# Reshaping an antibody Fv against a DNA-binding protein

Target, a DNA-binding protein or one domain of it: MDSVMQQFSDWLKGTIKETLNKLLEIERDDGYNELMNATETCKFLGVDYSTFQKYRYSDDFPKELPAKRWSKRAIKKWLENQI

Starting Fv, numbered sequentially along each chain: VH: QVQLVQSGAEVKKPGSSVKVSCKASGYTFTRYPIHWVRQAPGQGLEWIGYILPAYDYTEYNQKFKDKATITADESTNTAYMELSSLRSEDTAVYYCAREGPGLAYWGQGTLVTVSS VL: DIQMTQSPSTLSASVGDRVTITCSASSSVQIVHWYQQKPGKAPKLLIYTTDDLQSGVPARFSGSGSGTEFTLTISSLQPDDFATYYCHQDFSIPETFGQGTKVEVK

Backbone model:
Amino acid sequence: MDSVMQQFSDWLKGTIKETLNKLLEIERDDGYNELMNATETCKFLGVDYSTFQKYRYSDDFPKELPAKRWSKRAIKKWLENQI
Amino acid sequence: QVQLVQSGAEVKKPGSSVKVSCKASGYTFTRYPIHWVRQAPGQGLEWIGYILPAYDYTEYNQKFKDKATITADESTNTAYMELSSLRSEDTAVYYCAREGPGLAYWGQGTLVTVSS
Amino acid sequence: DIQMTQSPSTLSASVGDRVTITCSASSSVQIVHWYQQKPGKAPKLLIYTTDDLQSGVPARFSGSGSGTEFTLTISSLQPDDFATYYCHQDFSIPETFGQGTKVEVK
């Protein structure tokens, strides 16, 4: 039973990783990237790297995804909650 | 309170392996990366890698890619680092640490001694 | 890899002295973190993101710098401050530490 649950969990984690890698290969020059790296997130938020590093560790900031990425949709929602 | 408690000291023979544990408490284990850092006797700090537990996602210092394997178990809130093919130069104190910002929280360290 | 070089490697000082430790990066790192370590103990975060004091750290500690040059300052050295200090960059993989600066009694 634990073996079956572990196999499913491993498959799901692997599937998420593959999906995120494919999204990272999507062209970003039109500003329509759902997954943003630290530099892109700083630019999107209009903050420097130091300020971003302070934001990202607050409990309400969107969770870090593999390869140090943040969801644009989650960032937009977080911004709405700050107003 | 955030706490990281590591397994006890190990004495190992060359060619063997060791698995160091780092049990986390006081925060949401899956939310923050756990890093591993080593310190050889009389030496400075050397970064090994990290794991993001929610995704079993790891990054390694290339120097340690074939030496260290970092894993995590969400059910026990525990991160692990396994060192393989131990040699005398692997003798060091090994620390786990949680990000946030910087390496804000540290385990007490685990001395791994490799001697024949 | 970004090399972090601290200066000096060893510093002899007396209680009450102003102590300055520098950290130079081989390329731009944006920010650094500073740690204090005493023999037999884990490192302790003092300053994060260049100039922010970690909770519980005395106000005599301060940090400054940008780009490739960073400084840790202890405005008036206390007996508890004799230790080894490390700078750390987490901007680029692999993350790297300076070689350390030992502050010892004069």
């Amino acid at each position: 039973m634990d073996s079956v649950m572990q196999q499913f969990s491993d498959w799901l984690k692997g599937t998420i990783k593959e999906t995120l890698n494919k999204l990272l290969e999507i062209e970003r020059d039109d500003g329509y990237n759902e997954l943003m790296n630290a530099t892109e997130t700083c630019k999107f938020l209009g903050v420097d790297y130091s300020t971003f590093q302070k934001y990202r560790y607050s409990d309400d900031f969107p969770k870090e995804l593999p390869a140090k990425r943040w969801s644009k949709r989650a960032i937009k929602k977080w911004l709405e909650n700050q107003i | 309170q955030v706490q990281l408690v590591q397994s006890g000291a190990e004495v190992k023979k060359p060619g063997s392996s060791v698995k160091v544990s780092c049990k986390a408490s006081g925060y949401t284990f899956t939310r923050y990366p756990i890093h591993w850092v080593r310190q050889a006797p009389g030496q400075g700090l050397e970064w090994i890698g990290y794991i993001l537990p929610a995704y079993d996602y790891t990054e390694y210092n290339q120097k340690f890619k074939d030496k260290a394997t970092i894993t995590a178990d969400e059910s026990t809130n525990t991160a692990y680092m396994e060192l393989s093919s131990l040699r005398s130069e692997d003798t060091a104190v090994y620390y786990c640490a949680r990000e946030g910002p910087g390496l804000a929280y540290w385990g007490q360290g685990t001395l791994v001694t490799v001697s024949s | 890899d970004i090399q972090m070089t601290q200066s000096p490697s060893t510093l002899s000082a007396s209680v009450g002295d102003r102590v300055t430790i520098t950290c130079s990066a081989s390329s731009s790192v944006q920010i650094v973190h500073w740690y204090q370590q005493k023999p037999g103990k884990a490192p302790k975060l003092l300053i994060y993101t260049t100039d922010d004091l970690q909770s519980g750290v005395p106000a005599r500690f301060s940090g400054s710098g940008s780009g490739t040059e960073f400084t840790l300052t202890i405005s008036s050295l206390q007996p508890d401050d004799f230790a080894t200090y490390y700078c750390h960059q987490d901007f680029s993989i692999p993350e790297t530490f300076g070689q350390g600066t030992k502050v010892e009694v004069k």

All structures and binding outcomes here were predicted by modelling, not measured.

## The heavy-chain loops and their light-chain partners

The first trial made the heavy-chain swap L52I in CDR-H2, where leucine lay against the target's Glu64, Leu65 and Pro66. The result was a predicted loss, and the starting design remained the incumbent, the best so far. The variant could not be placed reliably; isoleucine's branch near the backbone may have fitted this target loop poorly.

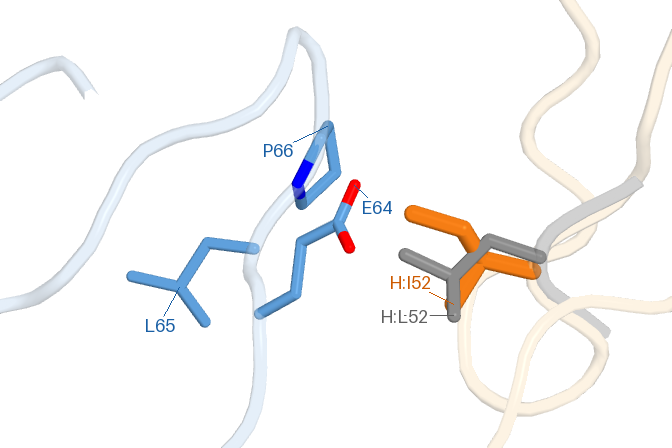
Heavy-chain L52I beside target Glu64, Leu65 and Pro66, with the old side chain gray, the new one orange and target residues blue. Throughout, dashed lines are the polar contacts of just the one model drawn; the text follows the consensus of the predictions, so the two can differ.

Trial 2 paired heavy-chain R31K with light-chain D52Y. The arginine had hydrogen-bonded to the backbone of target Ser58, Asp59 and Phe61, and the aspartate had formed a salt bridge with target Lys54. The pair was predicted to diminish binding. Lysine kept only the Asp59 bond, while tyrosine rested on Lys54 and hydrogen-bonded to it. Either the reduced backbone bonding or the missing charge pair could have been responsible.

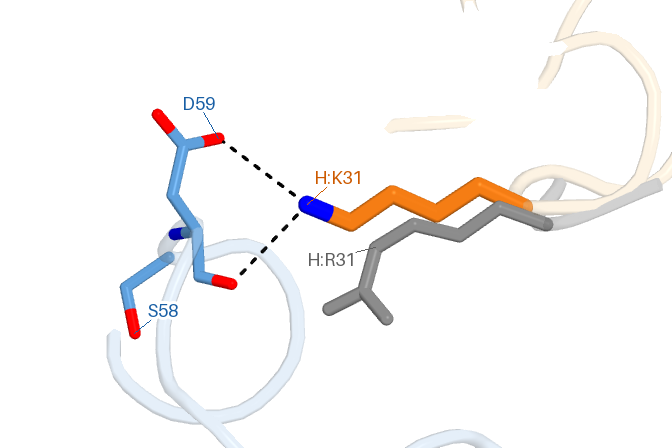
Heavy-chain R31K near target Ser58 and Asp59, with the old binder overlaid on the new pose.

Heavy-chain P33H and light-chain Q30E came next, replacing a proline that grazed target Glu64 and a glutamine that leaned on target Tyr49. This variant was predicted to bind worse. Histidine pressed against Glu64 and glutamate stayed on Tyr49, but heavy-chain Glu99 lost its salt bridge to target Lys68, a possible indirect cost.

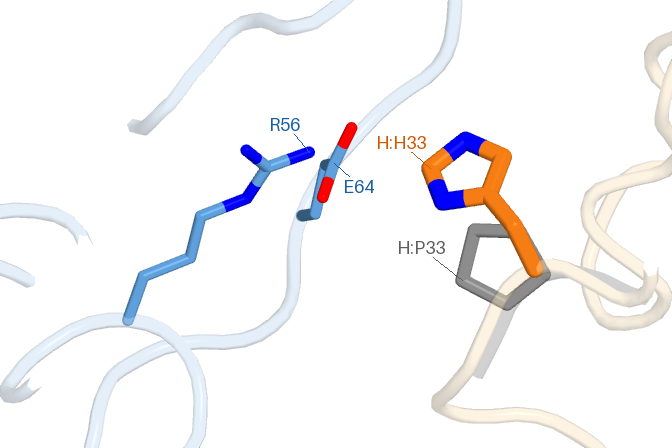
Heavy-chain P33H with target Arg56 and Glu64.

In trial 4, heavy-chain Y32D removed a ring that lay against target Tyr57 and hydrogen-bonded to target Asp59. A predicted loss followed. Aspartate scarcely reached Tyr57, and heavy-chain Arg31 lost its bond to target Phe61. A short acid probably covered too little surface and may have been repelled by Asp59.

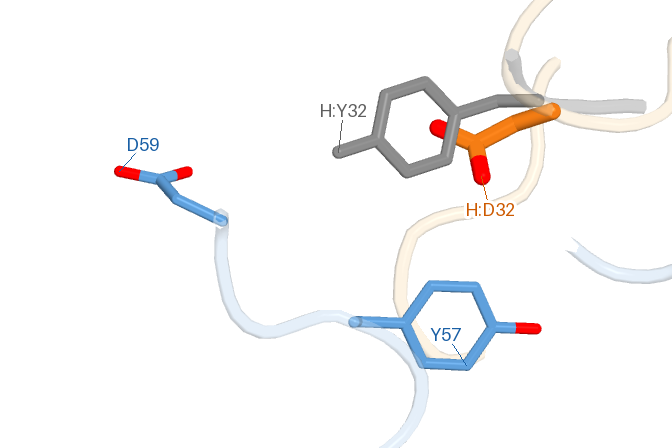
Heavy-chain Y32D with target Tyr57 and Asp59.

Trial 5 combined heavy-chain G100L with light-chain I31V. The glycine had only brushed target Tyr57, whereas the isoleucine had contacted Tyr49 and Ser50 in a target helix. The predicted loss was large, and no dependable complex emerged. Leucine may have crowded CDR-H3, although the smaller valine could also have contributed.

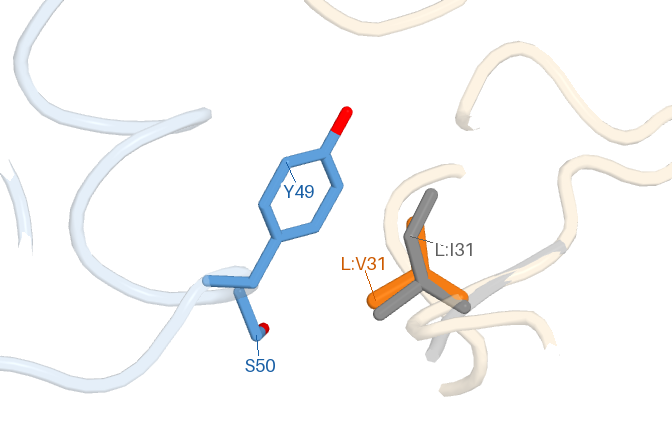
Light-chain I31V near target Tyr49 and Ser50, with the variant overlaid on the earlier design's pose.

## CDR-H2 and CDR-H3

The heavy-chain swaps Y55L and Y57H made up trial 6. The first tyrosine had covered target Leu65 and Pro66, and the second Pro66 and Ala67. The design was predicted to bind far worse. Its placement was uncertain, but broad aromatic rings plausibly suited this nonpolar stretch better than the smaller replacements.

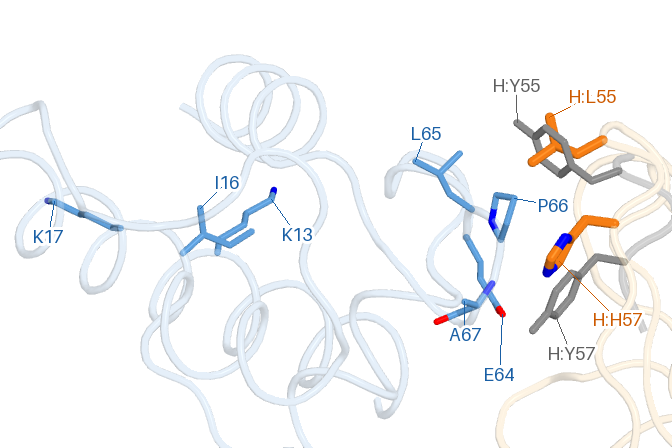
Heavy-chain Y55L and Y57H with target residues including Leu65, Pro66 and Ala67.

Trial 7 joined heavy-chain P33H and L52R, altering the proline near target Glu64 and the leucine against target Glu64 through Pro66. Together they were predicted to diminish binding sharply. No reliable arrangement was found. Arginine could in principle pair with Glu64, but two enlarged side chains may have overfilled the space.

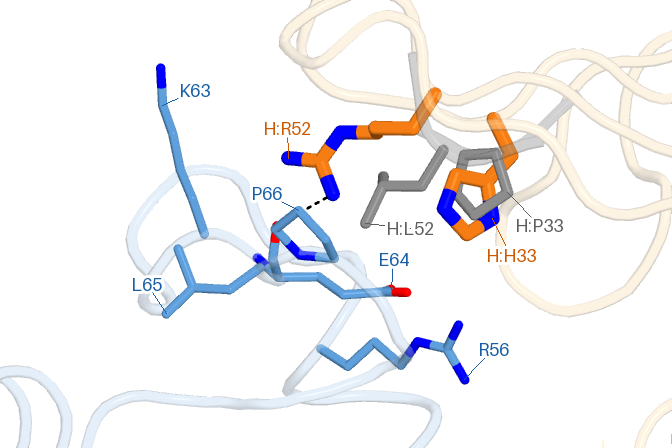
Heavy-chain L52R and P33H with target Arg56 and Lys63 through Pro66.

Trial 8 introduced heavy-chain E99M and P101F. Both original residues had contacted target Tyr57; the glutamate had also hydrogen-bonded to it and formed salt bridges with target Arg56 and Lys68. A large predicted loss resulted, without a trustworthy structure. Methionine cannot form salt bridges, a likely cost that could not be separated from phenylalanine's added bulk.

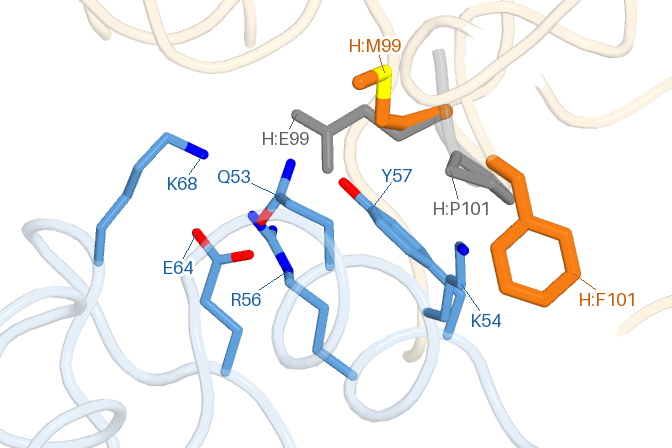
Heavy-chain E99M and P101F overlaid on the earlier design's pose, near target residues including Arg56, Tyr57 and Lys68.

## Around the target's Tyr57

Heavy-chain Y32R, in trial 9, again replaced the tyrosine that touched target Tyr57 and Asp59. It was predicted to boost binding and became the incumbent. Arginine stayed against Tyr57 and hydrogen-bonded to the backbone of target Arg56 and Tyr57. Heavy-chain Arg31 gained contact with target Lys63 but lost its bond to Ser58. Unlike aspartate, arginine offered length and hydrogen-bond donors, which probably explained their opposite outcomes.

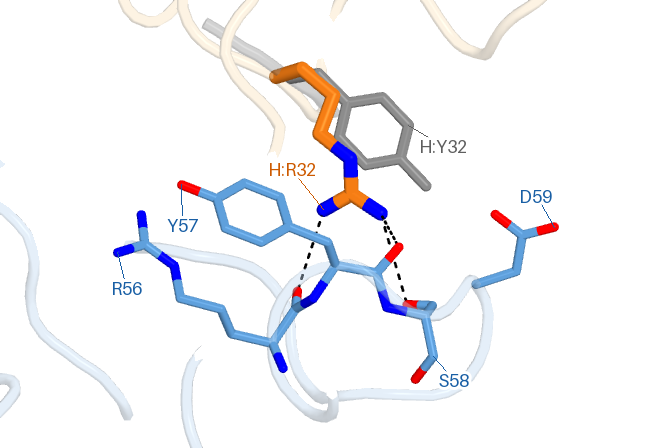
Heavy-chain Y32R with target Arg56, Tyr57, Ser58 and Asp59.

On this background, trial 10 made heavy-chain P33A and G100M. The proline had lightly touched target Glu64 and Lys68, and the glycine target Tyr57. The variant was predicted to bind much worse and had no well-defined position on the target. Proline restricts a backbone and glycine frees it, so either may have mattered for loop shape despite making little contact.

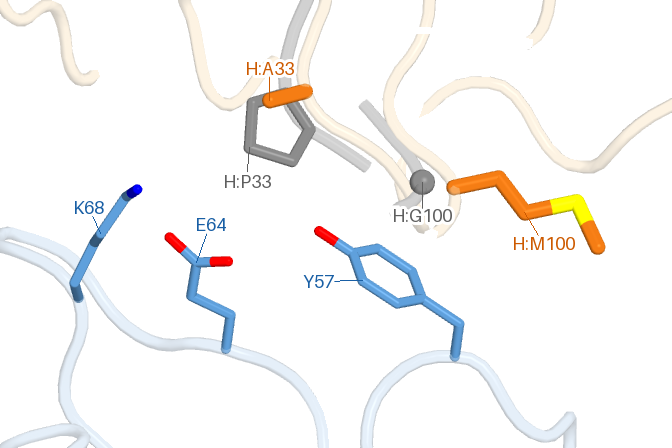
Heavy-chain P33A and G100M with target Tyr57, Glu64 and Lys68.

Trial 11 tested heavy-chain Y57F and G100Y, changing the ring on target Pro66 and Ala67 and the glycine beside target Tyr57. The outcome was a large predicted loss. Phenylalanine preserved the ring's contacts. The new Tyr100 lay against target Arg56 and Tyr57 and hydrogen-bonded to Arg56 and Glu64, and the light chain gained contacts too. However, heavy-chain Arg31 let go of target Phe61 and Lys63, and heavy-chain Arg32 lost its bond to target Arg56. Bulk at position 100 may have gained contacts at the expense of CDR-H1.

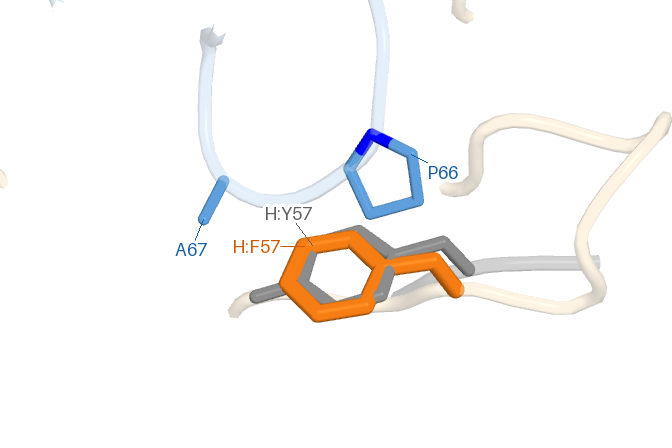
Heavy-chain Y57F with target Pro66 and Ala67.

## The light chain and the target's helical face

Trial 12 brought together light-chain Q30E and E95W. The glutamine had rested on target Tyr49, while Glu95 had no consistent target partner. The pair gave a predicted gain and was carried forward. Glu30 retained the Tyr49 contact, and Trp95 just reached target Lys68. Light-chain Ile31 regained contact with target Ser50, and light-chain Asp90 hydrogen-bonded to target Gln53. The light chain may have settled more snugly, though neither swap was tested alone.

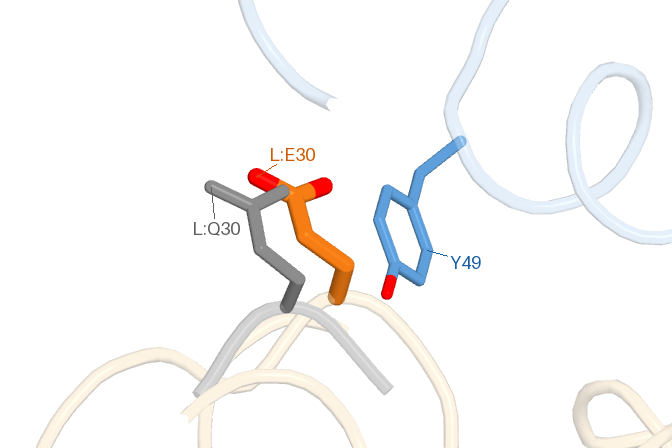
Light-chain Q30E with target Tyr49.

Heavy-chain P101L and light-chain I93D followed. The proline had lain against target Tyr57, and the isoleucine had made no lasting target contact. Predicted to bind better, this design became the incumbent. Leucine spanned target Gln53, Lys54 and Tyr57, aspartate grazed target Lys68, and light-chain Thr49 met Lys54. Meanwhile, heavy-chain Leu52 left target Leu65 and Pro66, and heavy-chain Tyr55 lost a hydrogen bond to target Lys63. Wider coverage of the helix, an acid near Lys68, or both may have outweighed those losses.

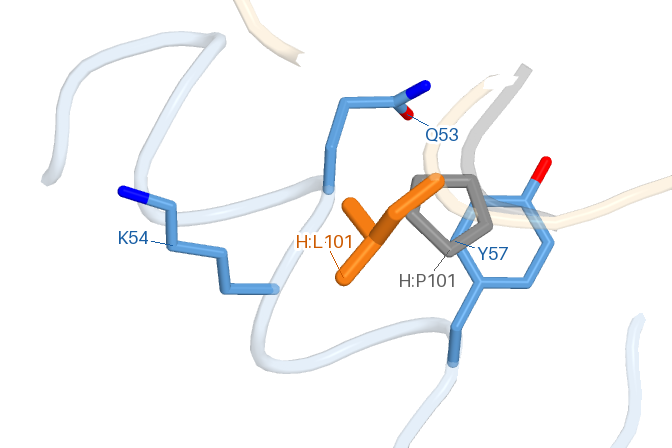
Heavy-chain P101L with target Gln53, Lys54 and Tyr57.

Trial 14 made heavy-chain Y50D and light-chain F91I, replacing rings that respectively skimmed target Lys68 and sat against target Tyr49. The swaps were predicted to diminish binding. Aspartate found no stable partner, while isoleucine still met Tyr49. Lost aromatic surface at either site was a plausible cause.

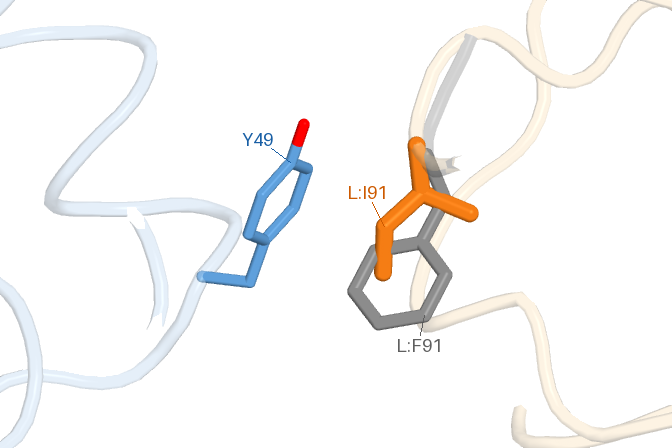
Light-chain F91I with target Tyr49.

## The heavy chain and the target's charged patch

In trial 15, heavy-chain E99R reversed a charge. The glutamate had formed a salt bridge with target Arg56 and contacted target Tyr57, but also lay near the like-charged target Glu64. The reversal brought a predicted loss. Arginine preserved the packing and hydrogen bond with Tyr57 but put positive charge beside Arg56. Pairing with Arg56 apparently mattered more than avoiding Glu64.

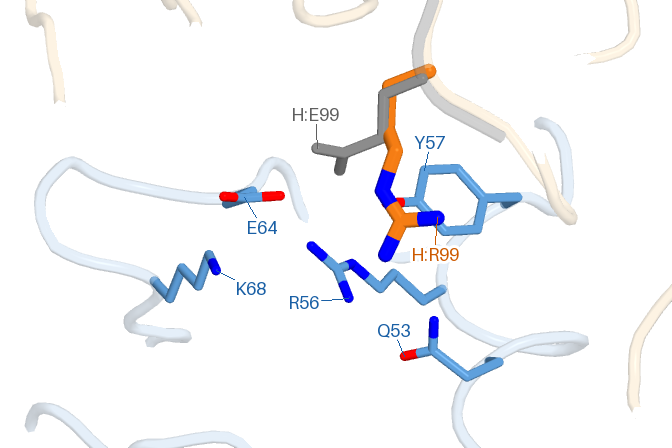
Heavy-chain E99R with target Gln53, Arg56, Tyr57, Glu64 and Lys68.

Trial 16 made heavy-chain L52N, where leucine now rested only on target Glu64. Predicted binding was essentially unchanged, and the incumbent stayed. Asparagine hardly met Glu64, while heavy-chain Tyr55 gained contact with target Lys63. That may have compensated, or position 52 may have mattered less than when isoleucine was tried.

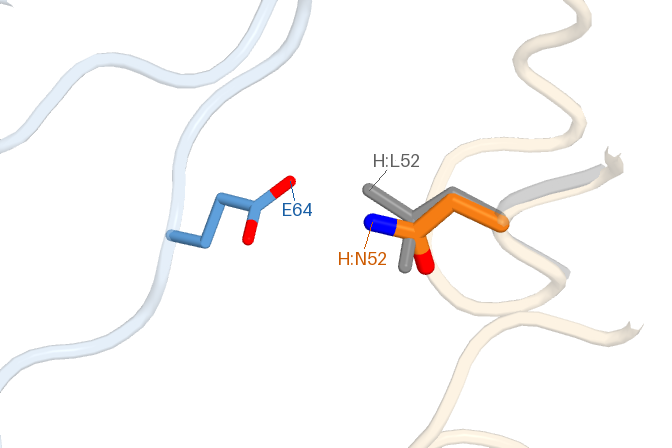
Heavy-chain L52N near target Glu64, with the old binder overlaid on the new pose.

In trial 17, heavy-chain R31Y replaced an arginine that hydrogen-bonded to the backbone of target Phe61. The variant was predicted to bind about as well and was not kept. Tyrosine leaned on target Lys63, and heavy-chain Arg32 lost its backbone bond to target Tyr57. New packing perhaps balanced the lost hydrogen bonding.

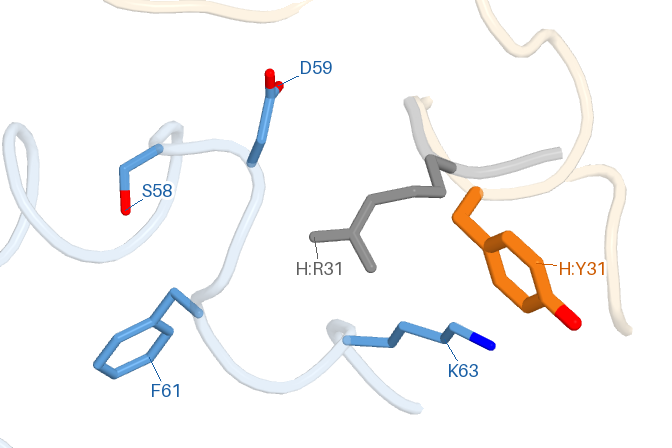
Heavy-chain R31Y with target Ser58, Asp59, Phe61 and Lys63.

## The whole interface

The best design carried heavy-chain Y32R and P101L with light-chain Q30E, I93D and E95W. It was predicted to bind far better than the start, through a confidently modelled interface.

Final Fv: VH: QVQLVQSGAEVKKPGSSVKVSCKASGYTFTRRPIHWVRQAPGQGLEWIGYILPAYDYTEYNQKFKDKATITADESTNTAYMELSSLRSEDTAVYYCAREGLGLAYWGQGTLVTVSS VL: DIQMTQSPSTLSASVGDRVTITCSASSSVEIVHWYQQKPGKAPKLLIYTTDDLQSGVPARFSGSGSGTEFTLTISSLQPDDFATYYCHQDFSDPWTFGQGTKVEVK

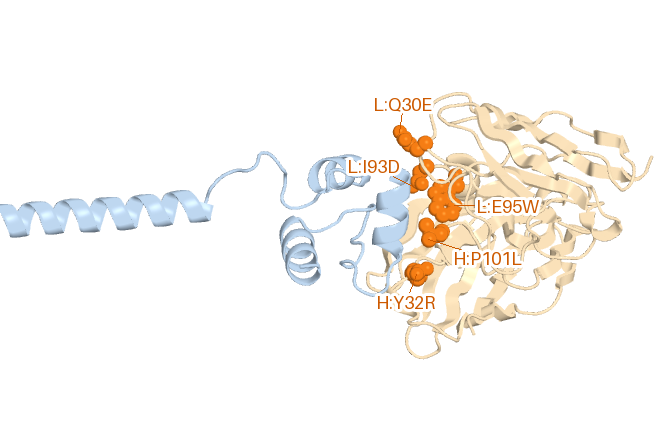
The final complex, with the target pale blue, the binder pale orange and side chains that differ from the start as orange spheres.

The predictions favored surrounding target Tyr57 with heavy-chain residues: a long hydrogen-bond donor at 32, an acid at 99 to pair with target Arg56, and probably leucine at 101 to reach along the helix. They also favored keeping heavy-chain aromatics at 55 and 57 over target Leu65 through Ala67. In the preferred design, light-chain Glu30, Ile31 and Phe91 gathered around target Tyr49, and light-chain Asp52 paired with target Lys54. On that background, the heavy chain tolerated tyrosine at 31 or asparagine at 52.

The predictions disfavored heavy-chain aspartate at 32, arginine at 99 and, in the starting design, isoleucine at 52. Every variant that replaced heavy-chain Pro33 or enlarged Gly100 also gave a predicted loss. Those swaps never came alone, but the pattern suggested preserving both residues for the shape of their loops.